# Substitutions in a nanobody against a DUF4136 domain-containing protein

The target is a DUF4136 domain-containing protein from Bacteroidota.

Target sequence: MRQTLLILTFILTSFMSFGQTQHLEPAKDFKQYEGDLKEYYDNVFPLLYKDYSDKPIARYTSMPSFSNEYSFSIEKIEGKNFVVSNRMSENFWYAKKRKKVKVITSKTELTNDLYLKIVDLFKLLEEQTKKPEKNITGFDGVTYYFATTDKNGQIKIGETWSPDDNSLLDRLVKICDNVYSLGNRNNVSQTDILRDIENLLNDLKK

Starting nanobody, numbered sequentially along the chain: QVQLQESGGGLVQAGGSLRLSCAASGSTIEDAAPGWYRQAPGKQREFVAISSPRGIDYAGSVKGRFTISRDNAKNTVYLQMNSLEPEDTAVYYCNVSKPPYSYWGQGTQVTVSA

Computed backbone of the complex, before any changes:
Amino acid sequence: MRQTLLILTFILTSFMSFGQTQHLEPAKDFKQYEGDLKEYYDNVFPLLYKDYSDKPIARYTSMPSFSNEYSFSIEKIEGKNFVVSNRMSENFWYAKKRKKVKVITSKTELTNDLYLKIVDLFKLLEEQTKKPEKNITGFDGVTYYFATTDKNGQIKIGETWSPDDNSLLDRLVKICDNVYSLGNRNNVSQTDILRDIENLLNDLKK
Amino acid sequence: QVQLQESGGGLVQAGGSLRLSCAASGSTIEDAAPGWYRQAPGKQREFVAISSPRGIDYAGSVKGRFTISRDNAKNTVYLQMNSLEPEDTAVYYCNVSKPPYSYWGQGTQVTVSA
């Protein structure tokens, strides 16, 4: 009787989780483009990743349709852990003169606890990244990329598009936007970010 | 969901003309980069033309013969193909891109006979 009740409860909980995207998808390839699209992709990422390691520990990229693109990367600089934040001075697709677009860079030193939890988060995200059962392509919105380097030295990149409000992926994006803001030297609490990461990690692990 | 509907393909004699159309729904093309690609049997897909907010580009093999244009009110991109040659025979694909998004049409066959 107790075992039957536990099985029923577990089944109902699993059933209610089925309606939400709970994982990143493998990032799409950009190499197929030519002309102005090729020029865009060949230049936008080198700008966004200025001064970042080419073997990311944890790298987040926000690609909004209409507002400025931005990113952060977790970097070790002279034995200390930093978040380095880059933003474009204007949206690169709509810029009239792409050569005049600047990257604005800032950084903030991380506490060791926050650094370790960001690393843990990005490792778990990579482990949970998988192809979707349905290929849903978006309209205007925001595409987000999450990159880390696996144990074999391979760069792994997950993506999500404009996740549903209050989904696990929406919480991930909000956390990463707060980490970006921390690197951009905005008044953001590292303790609050740490707590939010811990809560998200627990929910991702179930 | 963005959908692309291509039309205007067919069979034409060398030296003739065709006009391809690609009607988009679900997103505007006004601030996007609609374009055309083609794939001949046994070959990789190759670029033909693009109309972006920054201007128009053509592949060297079609420059002077093909003209891309758009009608934003109809949300439609066109490819006017003049002085067609047998080497232009391919499936022609419409692409509408607004980074980081990209959408492809189903393709329309163009066959140019000697």

All structures and binding effects described here are computed predictions rather than measurements.

1. Predicted binding of the target after G26Y, P99I and Y101Q deteriorates. In the starting binder, which is the first template, CDR3 residue Pro99 rests against target Leu37, Tyr40, Tyr41 and Trp93, while Tyr101 hydrogen-bonds to target Trp161 and the backbone of Gly141 and Val142. Gly26 in CDR1 has no stable contact. The variant cannot be placed reliably, so disruption of the CDR3 contacts is only a likely explanation.

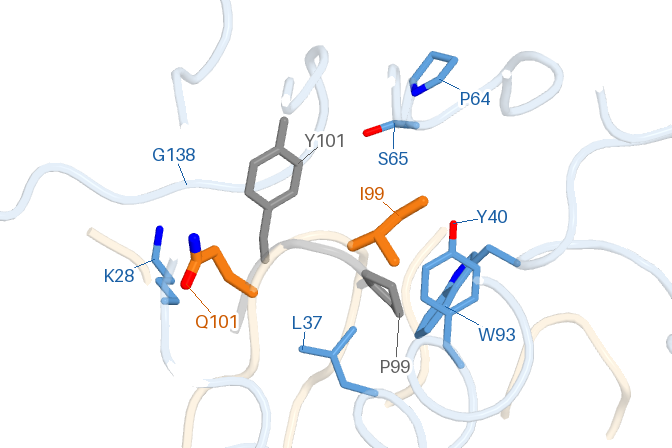
Y101Q and P99I, with old side chains in gray, new ones in orange, and target residues including Leu37, Tyr40 and Trp93 in blue. The close-ups each come from a single predicted structure, whose polar contacts are dashed; the discussion ignores those that don't recur across predictions.

2. Modelled binding by the P53M, R54M variant trails far behind that of the template. In CDR2, Pro53 lies against target Trp93, and Arg54 hydrogen-bonds to the target backbone at Trp93 and Ala95. Methionine offers neither arginine's charge nor its hydrogen-bond donors, which may matter here, although the new arrangement is uncertain.

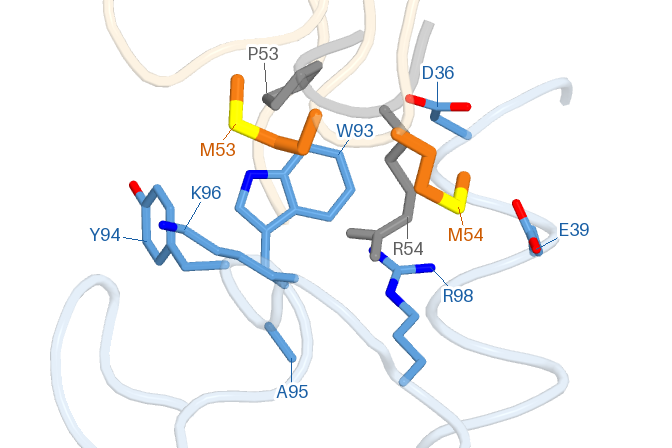
R54M and P53M near target Asp36, Trp93, Ala95 and Arg98.

3. As a result of R54Y and P100I, predicted affinity decreases sharply. The binder gives up a positive charge beside target Asp36 and a rigid CDR3 proline that touches target Met63 and Thr143. Either loss could be responsible, and no dependable pose emerges. The starting design remains the template.

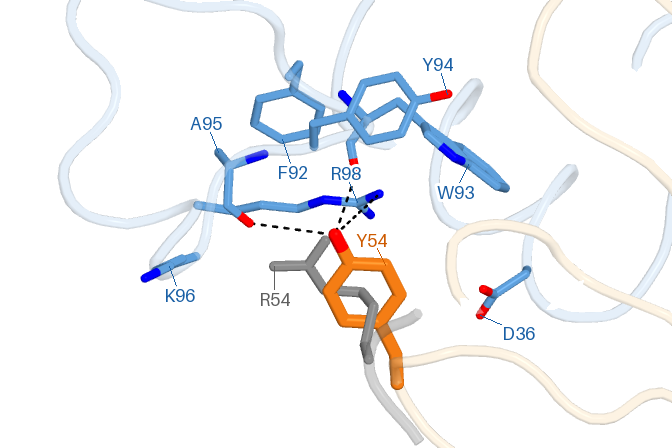
R54Y near target Asp36, Trp93 and Arg98.

4. Computed binding after P53A and S102E improves, and this variant becomes the template. Binder Ala53 lets go of target Trp93, while Glu102 in CDR3 keeps serine's hydrogen bond and packing with target Tyr33. The backbone of binder Pro100 gains a hydrogen bond to target Lys28. An acidic side chain may suit the neighborhood of that lysine, but neither substitution is tested alone.

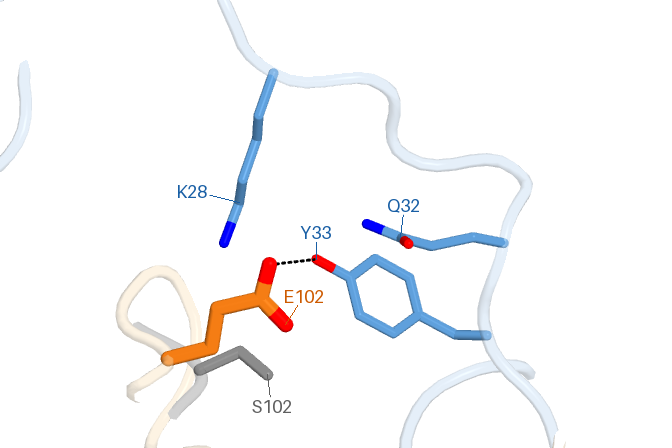
S102E with target Lys28, Gln32 and Tyr33.

5. Predicted binding by the A33S variant surpasses that of the template. In CDR1, Ala33 touches target Leu37 and Trp93; serine keeps the Trp93 contact and hydrogen-bonds to target Asp36. The pose shifts, bringing binder Asp31 against target Phe66 and parting binder Phe47 from target Glu34. This single substitution earns the gain, probably because a hydroxyl gives the carboxylate a partner with little added bulk. It is carried forward.

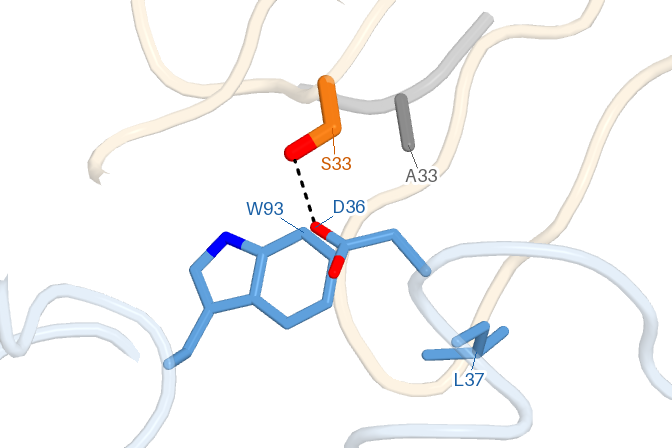
A33S with target Asp36, Leu37 and Trp93.

6. With R54I and Y101T, expected affinity falls steeply. Binder Arg54 now forms a salt bridge with target Asp36, and binder Tyr101 lies along the target loop from Thr137 to Phe139. Isoleucine cannot pair with a charge and threonine has much less reach than tyrosine, but the model is too uncertain to show what they do instead.

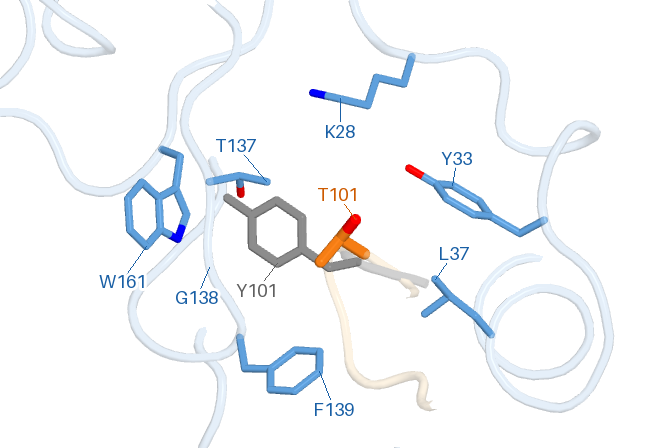
Y101T near target Thr137, Gly138, Phe139 and Trp161.

7. Modelled binding after T28I, P34V and Y101R improves, and all three enter the template. In CDR1, position 28 only grazes target Phe139 before and after, and position 34 has no lasting contact. Binder Arg101 exchanges tyrosine's packing for light touches on target Leu37, Ile136 to Gly138, and Trp161. Some contacts elsewhere disappear, so the contacts do not explain this gain.

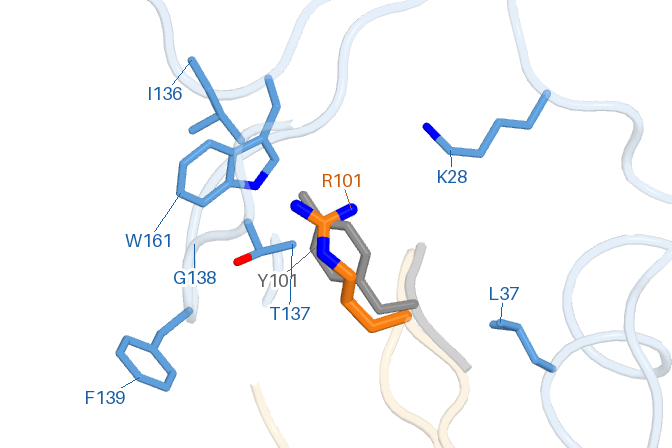
Y101R with target Ile136, Thr137, Gly138 and Trp161.

8. Predicted binding by the D31Q, R54S, S97T variant falls far short of the template's. In CDR1, Asp31 sits against target Phe66 and Tyr94, while Ser97 in CDR3 just brushes target Asp36, Leu37 and Trp93. No reliable complex is found. Serine at binder position 54 cannot keep the salt bridge to target Asp36, a plausible cost, though the other substitutions may contribute.

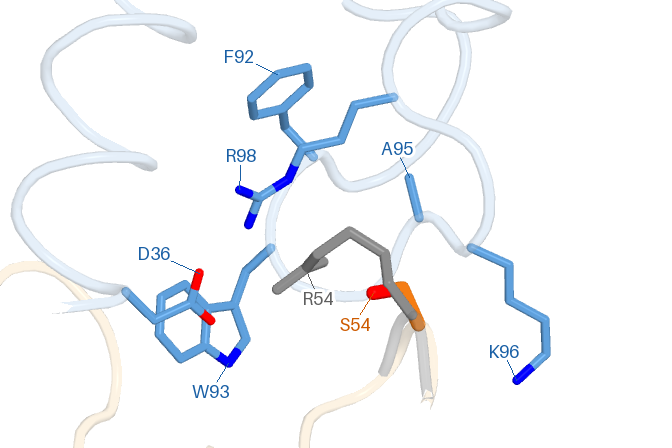
R54S, overlaid on the template's pose, near target Asp36, Lys96 and Arg98.

9. As a result of S97W and K98R, computed affinity decreases greatly. Binder Ser97 is already within touching distance of the target, so tryptophan may not fit. Binder Lys98 forms a salt bridge with target Asp140, which arginine could in principle preserve. Crowding is the simpler reading, but there is no trustworthy pose to confirm it.

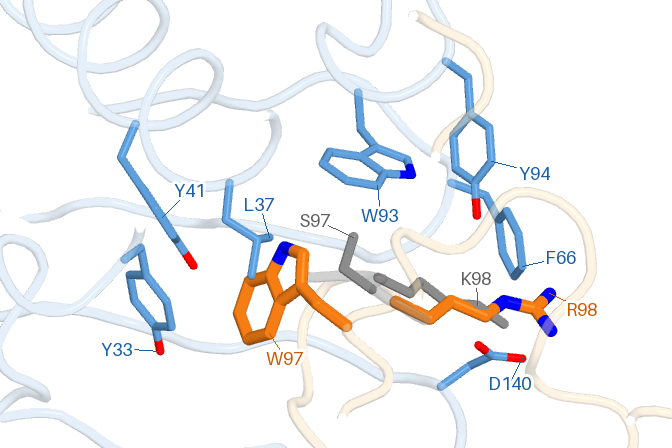
K98R and S97W near target Leu37, Trp93, Tyr94 and Asp140.

10. Predicted binding after S33N and R54K deteriorates severely, leaving the binder's placement unresolved. Both substitutions alter partners of target Asp36. Asparagine is bulkier than the hydrogen-bonding serine, and lysine keeps arginine's charge without its broad, flat guanidinium group. The result suggests that this site depends on geometry as well as polarity.

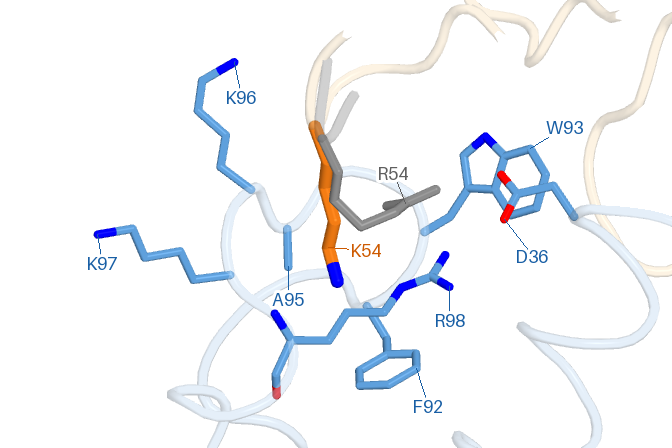
R54K, overlaid on the template's pose, near target Asp36, Ala95 and Arg98.

11. Modelled binding by the S97Y, E102W variant is far weaker than the template's. Binder Glu102 lies against target Tyr33 and hydrogen-bonds to the backbone of target Glu34, an acceptor role that tryptophan's side chain cannot fill. Tyrosine again puts a large ring at binder position 97. Both may hinder close approach, though no convincing pose is available.

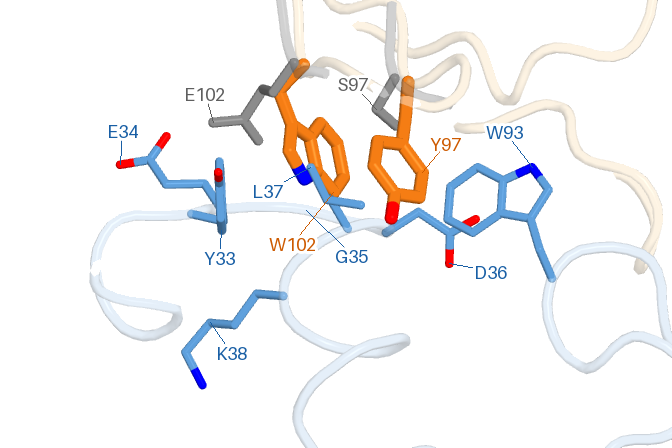
S97Y and E102W, overlaid on the template's pose, near target Tyr33, Glu34, Leu37 and Trp93.

12. As a result of R54K and K98L, predicted affinity holds about level, and the template is unchanged. Binder Lys54 touches target Asp36 without a salt bridge. Binder Leu98 trades the bridge to target Asp140 for packing among target Phe66, Trp93, Tyr94 and Phe139. The pose shifts, and binder Ser33 loses its bond to Asp36. Nonpolar contact with the aromatic cluster may offset these polar losses, which would help explain why R54K fares differently here than in step 10.

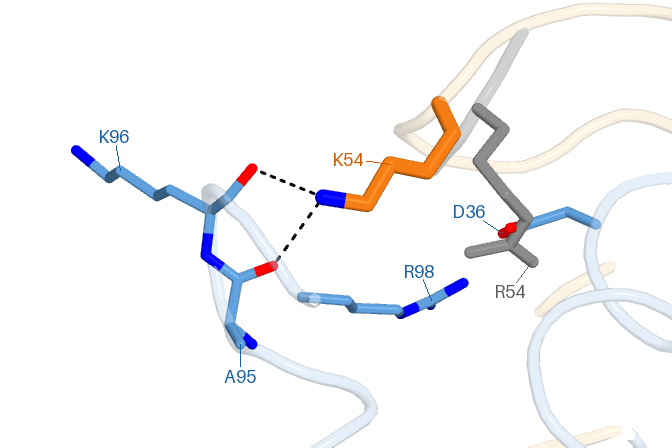
R54K, with the template overlaid on the new pose, near target Asp36, Ala95, Lys96 and Arg98.

13. Computed binding after D31I and I50L improves, giving a new template. Binder Ile31 keeps the contact with target Phe66 and the backbone hydrogen bond to Tyr94, and reaches Phe139; these rings plausibly prefer a hydrocarbon to a carboxylate. Leu50 in CDR2 touches target Asp36, as isoleucine does. Binder Lys98 exchanges its salt bridge for a bond to the backbone of target Ser65, and binder Arg54 loses its bonds to the target backbone, so those earlier interactions appear dispensable.

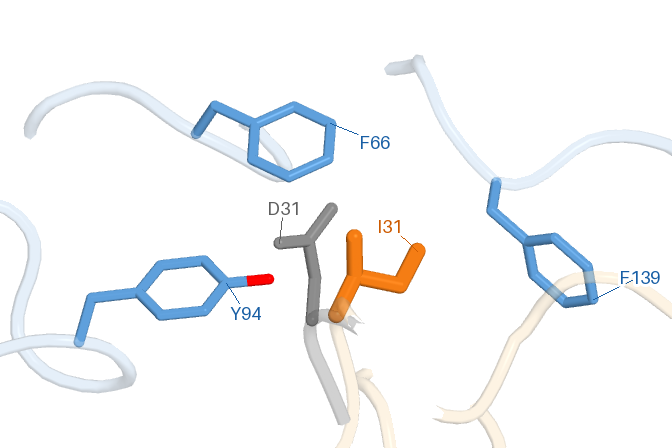
D31I with target Phe66, Tyr94 and Phe139.

14. Predicted binding by the R54H, E102V variant trails the template's by a wide margin. Binder His54 hydrogen-bonds to target Arg98 and the Ala95 backbone but lacks the salt bridge to Asp36. Binder Val102 touches target Tyr33 and Leu37 but cannot bond to the Glu34 backbone. The new contacts apparently do not repay the loss of these polar anchors.

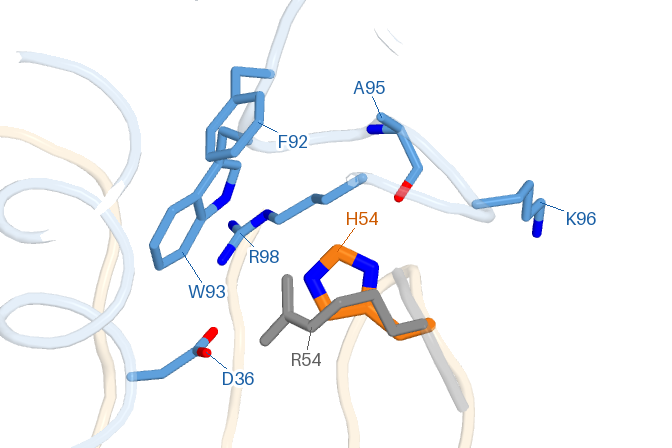
R54H with target Asp36, Ala95 and Arg98.

15. With S52I, R101I and Y103R, expected affinity drops heavily. Ile52 in CDR2 makes fuller contact with target Asp36, placing a nonpolar group against a charge. Binder Ile101 lies along target Thr137 to Phe139 but loses arginine's hydrogen bond to the Gly138 backbone, and binder Arg103 loses tyrosine's faint contact with Phe139. Added packing may be of little use when it leaves polar groups unsatisfied.

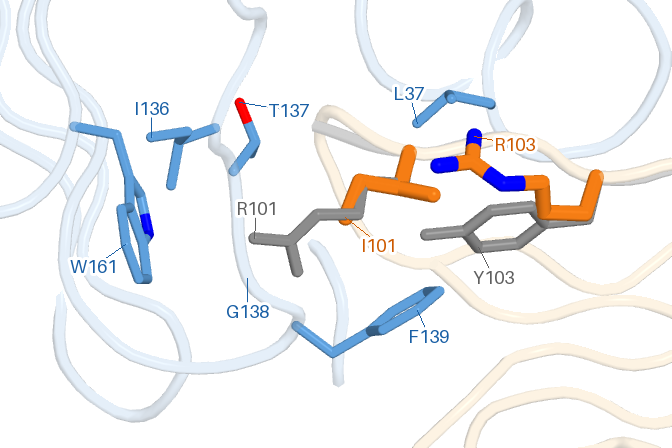
R101I and Y103R near target Thr137, Gly138 and Phe139.

16. Modelled binding after S33A, A53S and R101D deteriorates greatly. Binder Ala33 gives up the hydrogen bond to target Asp36, reversing step 5. Binder Ser53 loses the contact that alanine now makes with target Tyr94, and binder Asp101 cannot donate arginine's bond to target Gly138. The pose also shifts, breaking a salt bridge between framework Arg45 and target Glu34. The losses probably add up.

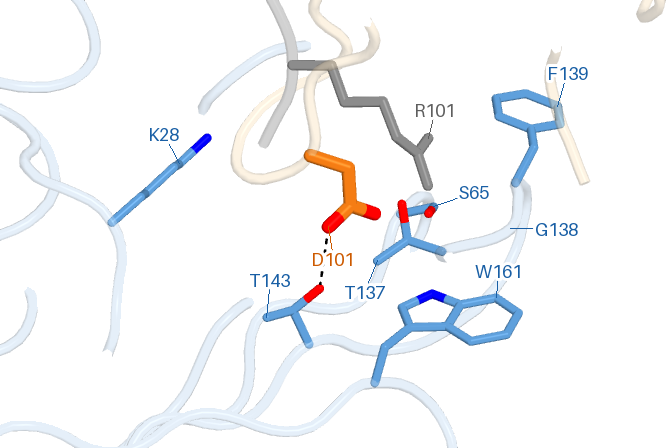
R101D near target Ser65, Gly138, Thr143 and Trp161.

17. Predicted binding by the I31V, L50F, S97N variant lags far behind the template's. The binder's shorter Val31 touches target Tyr94 instead of Phe66 and Phe139. Binder Phe50 stays against target Asp36, while binder Asn97 meets target Leu37 instead of Trp93. In the shifted pose, binder Ser33 and Arg45 lose their bonds to target Asp36 and Glu34, suggesting that the changes in size disturb the wider fit.

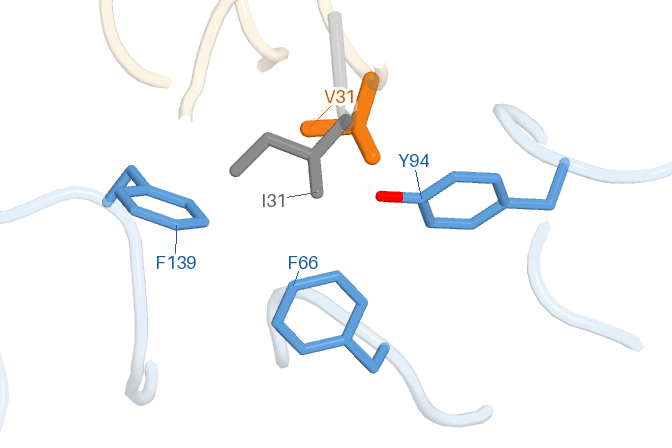
I31V with target Phe66, Tyr94 and Phe139.

18. As a result of I28T and E102S, computed affinity decreases, and the template is kept. Both substitutions restore starting residues. Binder Ile28 by now rests against target Phe139, which threonine hardly reaches, and binder Ile31 loses that ring too. Binder Ser102 gives up glutamate's contacts with target Tyr33 and Glu34. Reach seems useful at both sites, though their shares cannot be separated.

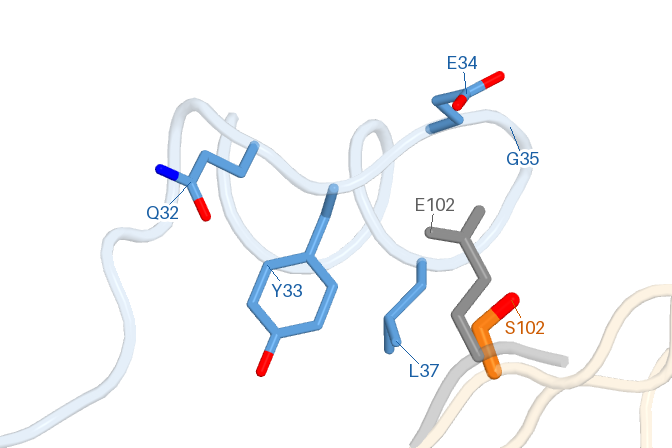
E102S near target Tyr33, Glu34 and Leu37.

The best design is the template from step 13, carrying T28I, D31I, A33S, P34V, I50L, P53A, Y101R and S102E. It is predicted to bind far better than the starting nanobody, and its interface is modelled with confidence.

Final sequence: QVQLQESGGGLVQAGGSLRLSCAASGSIIEIASVGWYRQAPGKQREFVALSSARGIDYAGSVKGRFTISRDNAKNTVYLQMNSLEPEDTAVYYCNVSKPPREYWGQGTQVTVSA

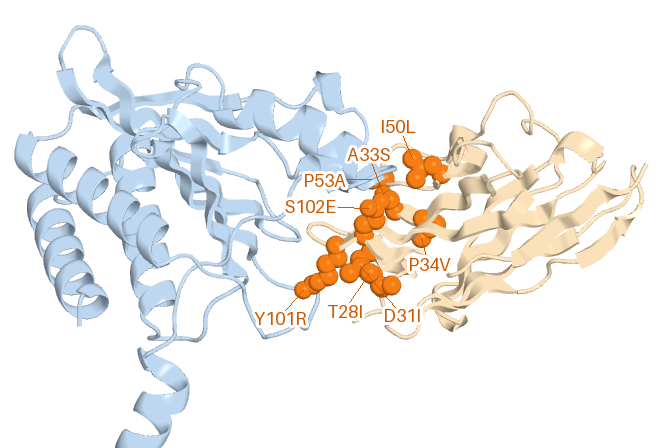
The final complex, with the target in pale blue, the binder in pale orange and the substituted side chains as orange spheres.

The predictions favor polar partners for target Asp36: a small hydroxyl at binder position 33, the only gain traced to one substitution, and arginine at 54. Every variant lacking Arg54 fares far worse, except the one pairing Lys54 with Leu98, although all carry other changes. Against target Phe66, Trp93, Tyr94 and Phe139, the models favor nonpolar surface, supplied by binder Ile28, Ile31, Ala53 and Pro99. In CDR3, they favor keeping Pro99 and Pro100, with Arg101 and Glu102 reaching the target backbone at Gly138 and Glu34, respectively. On the evidence of combined substitutions, the things to avoid are side chains larger than serine at binder position 97, an uncharged residue at 54, and replacements at 33, 101 or 102 that give up these hydrogen bonds.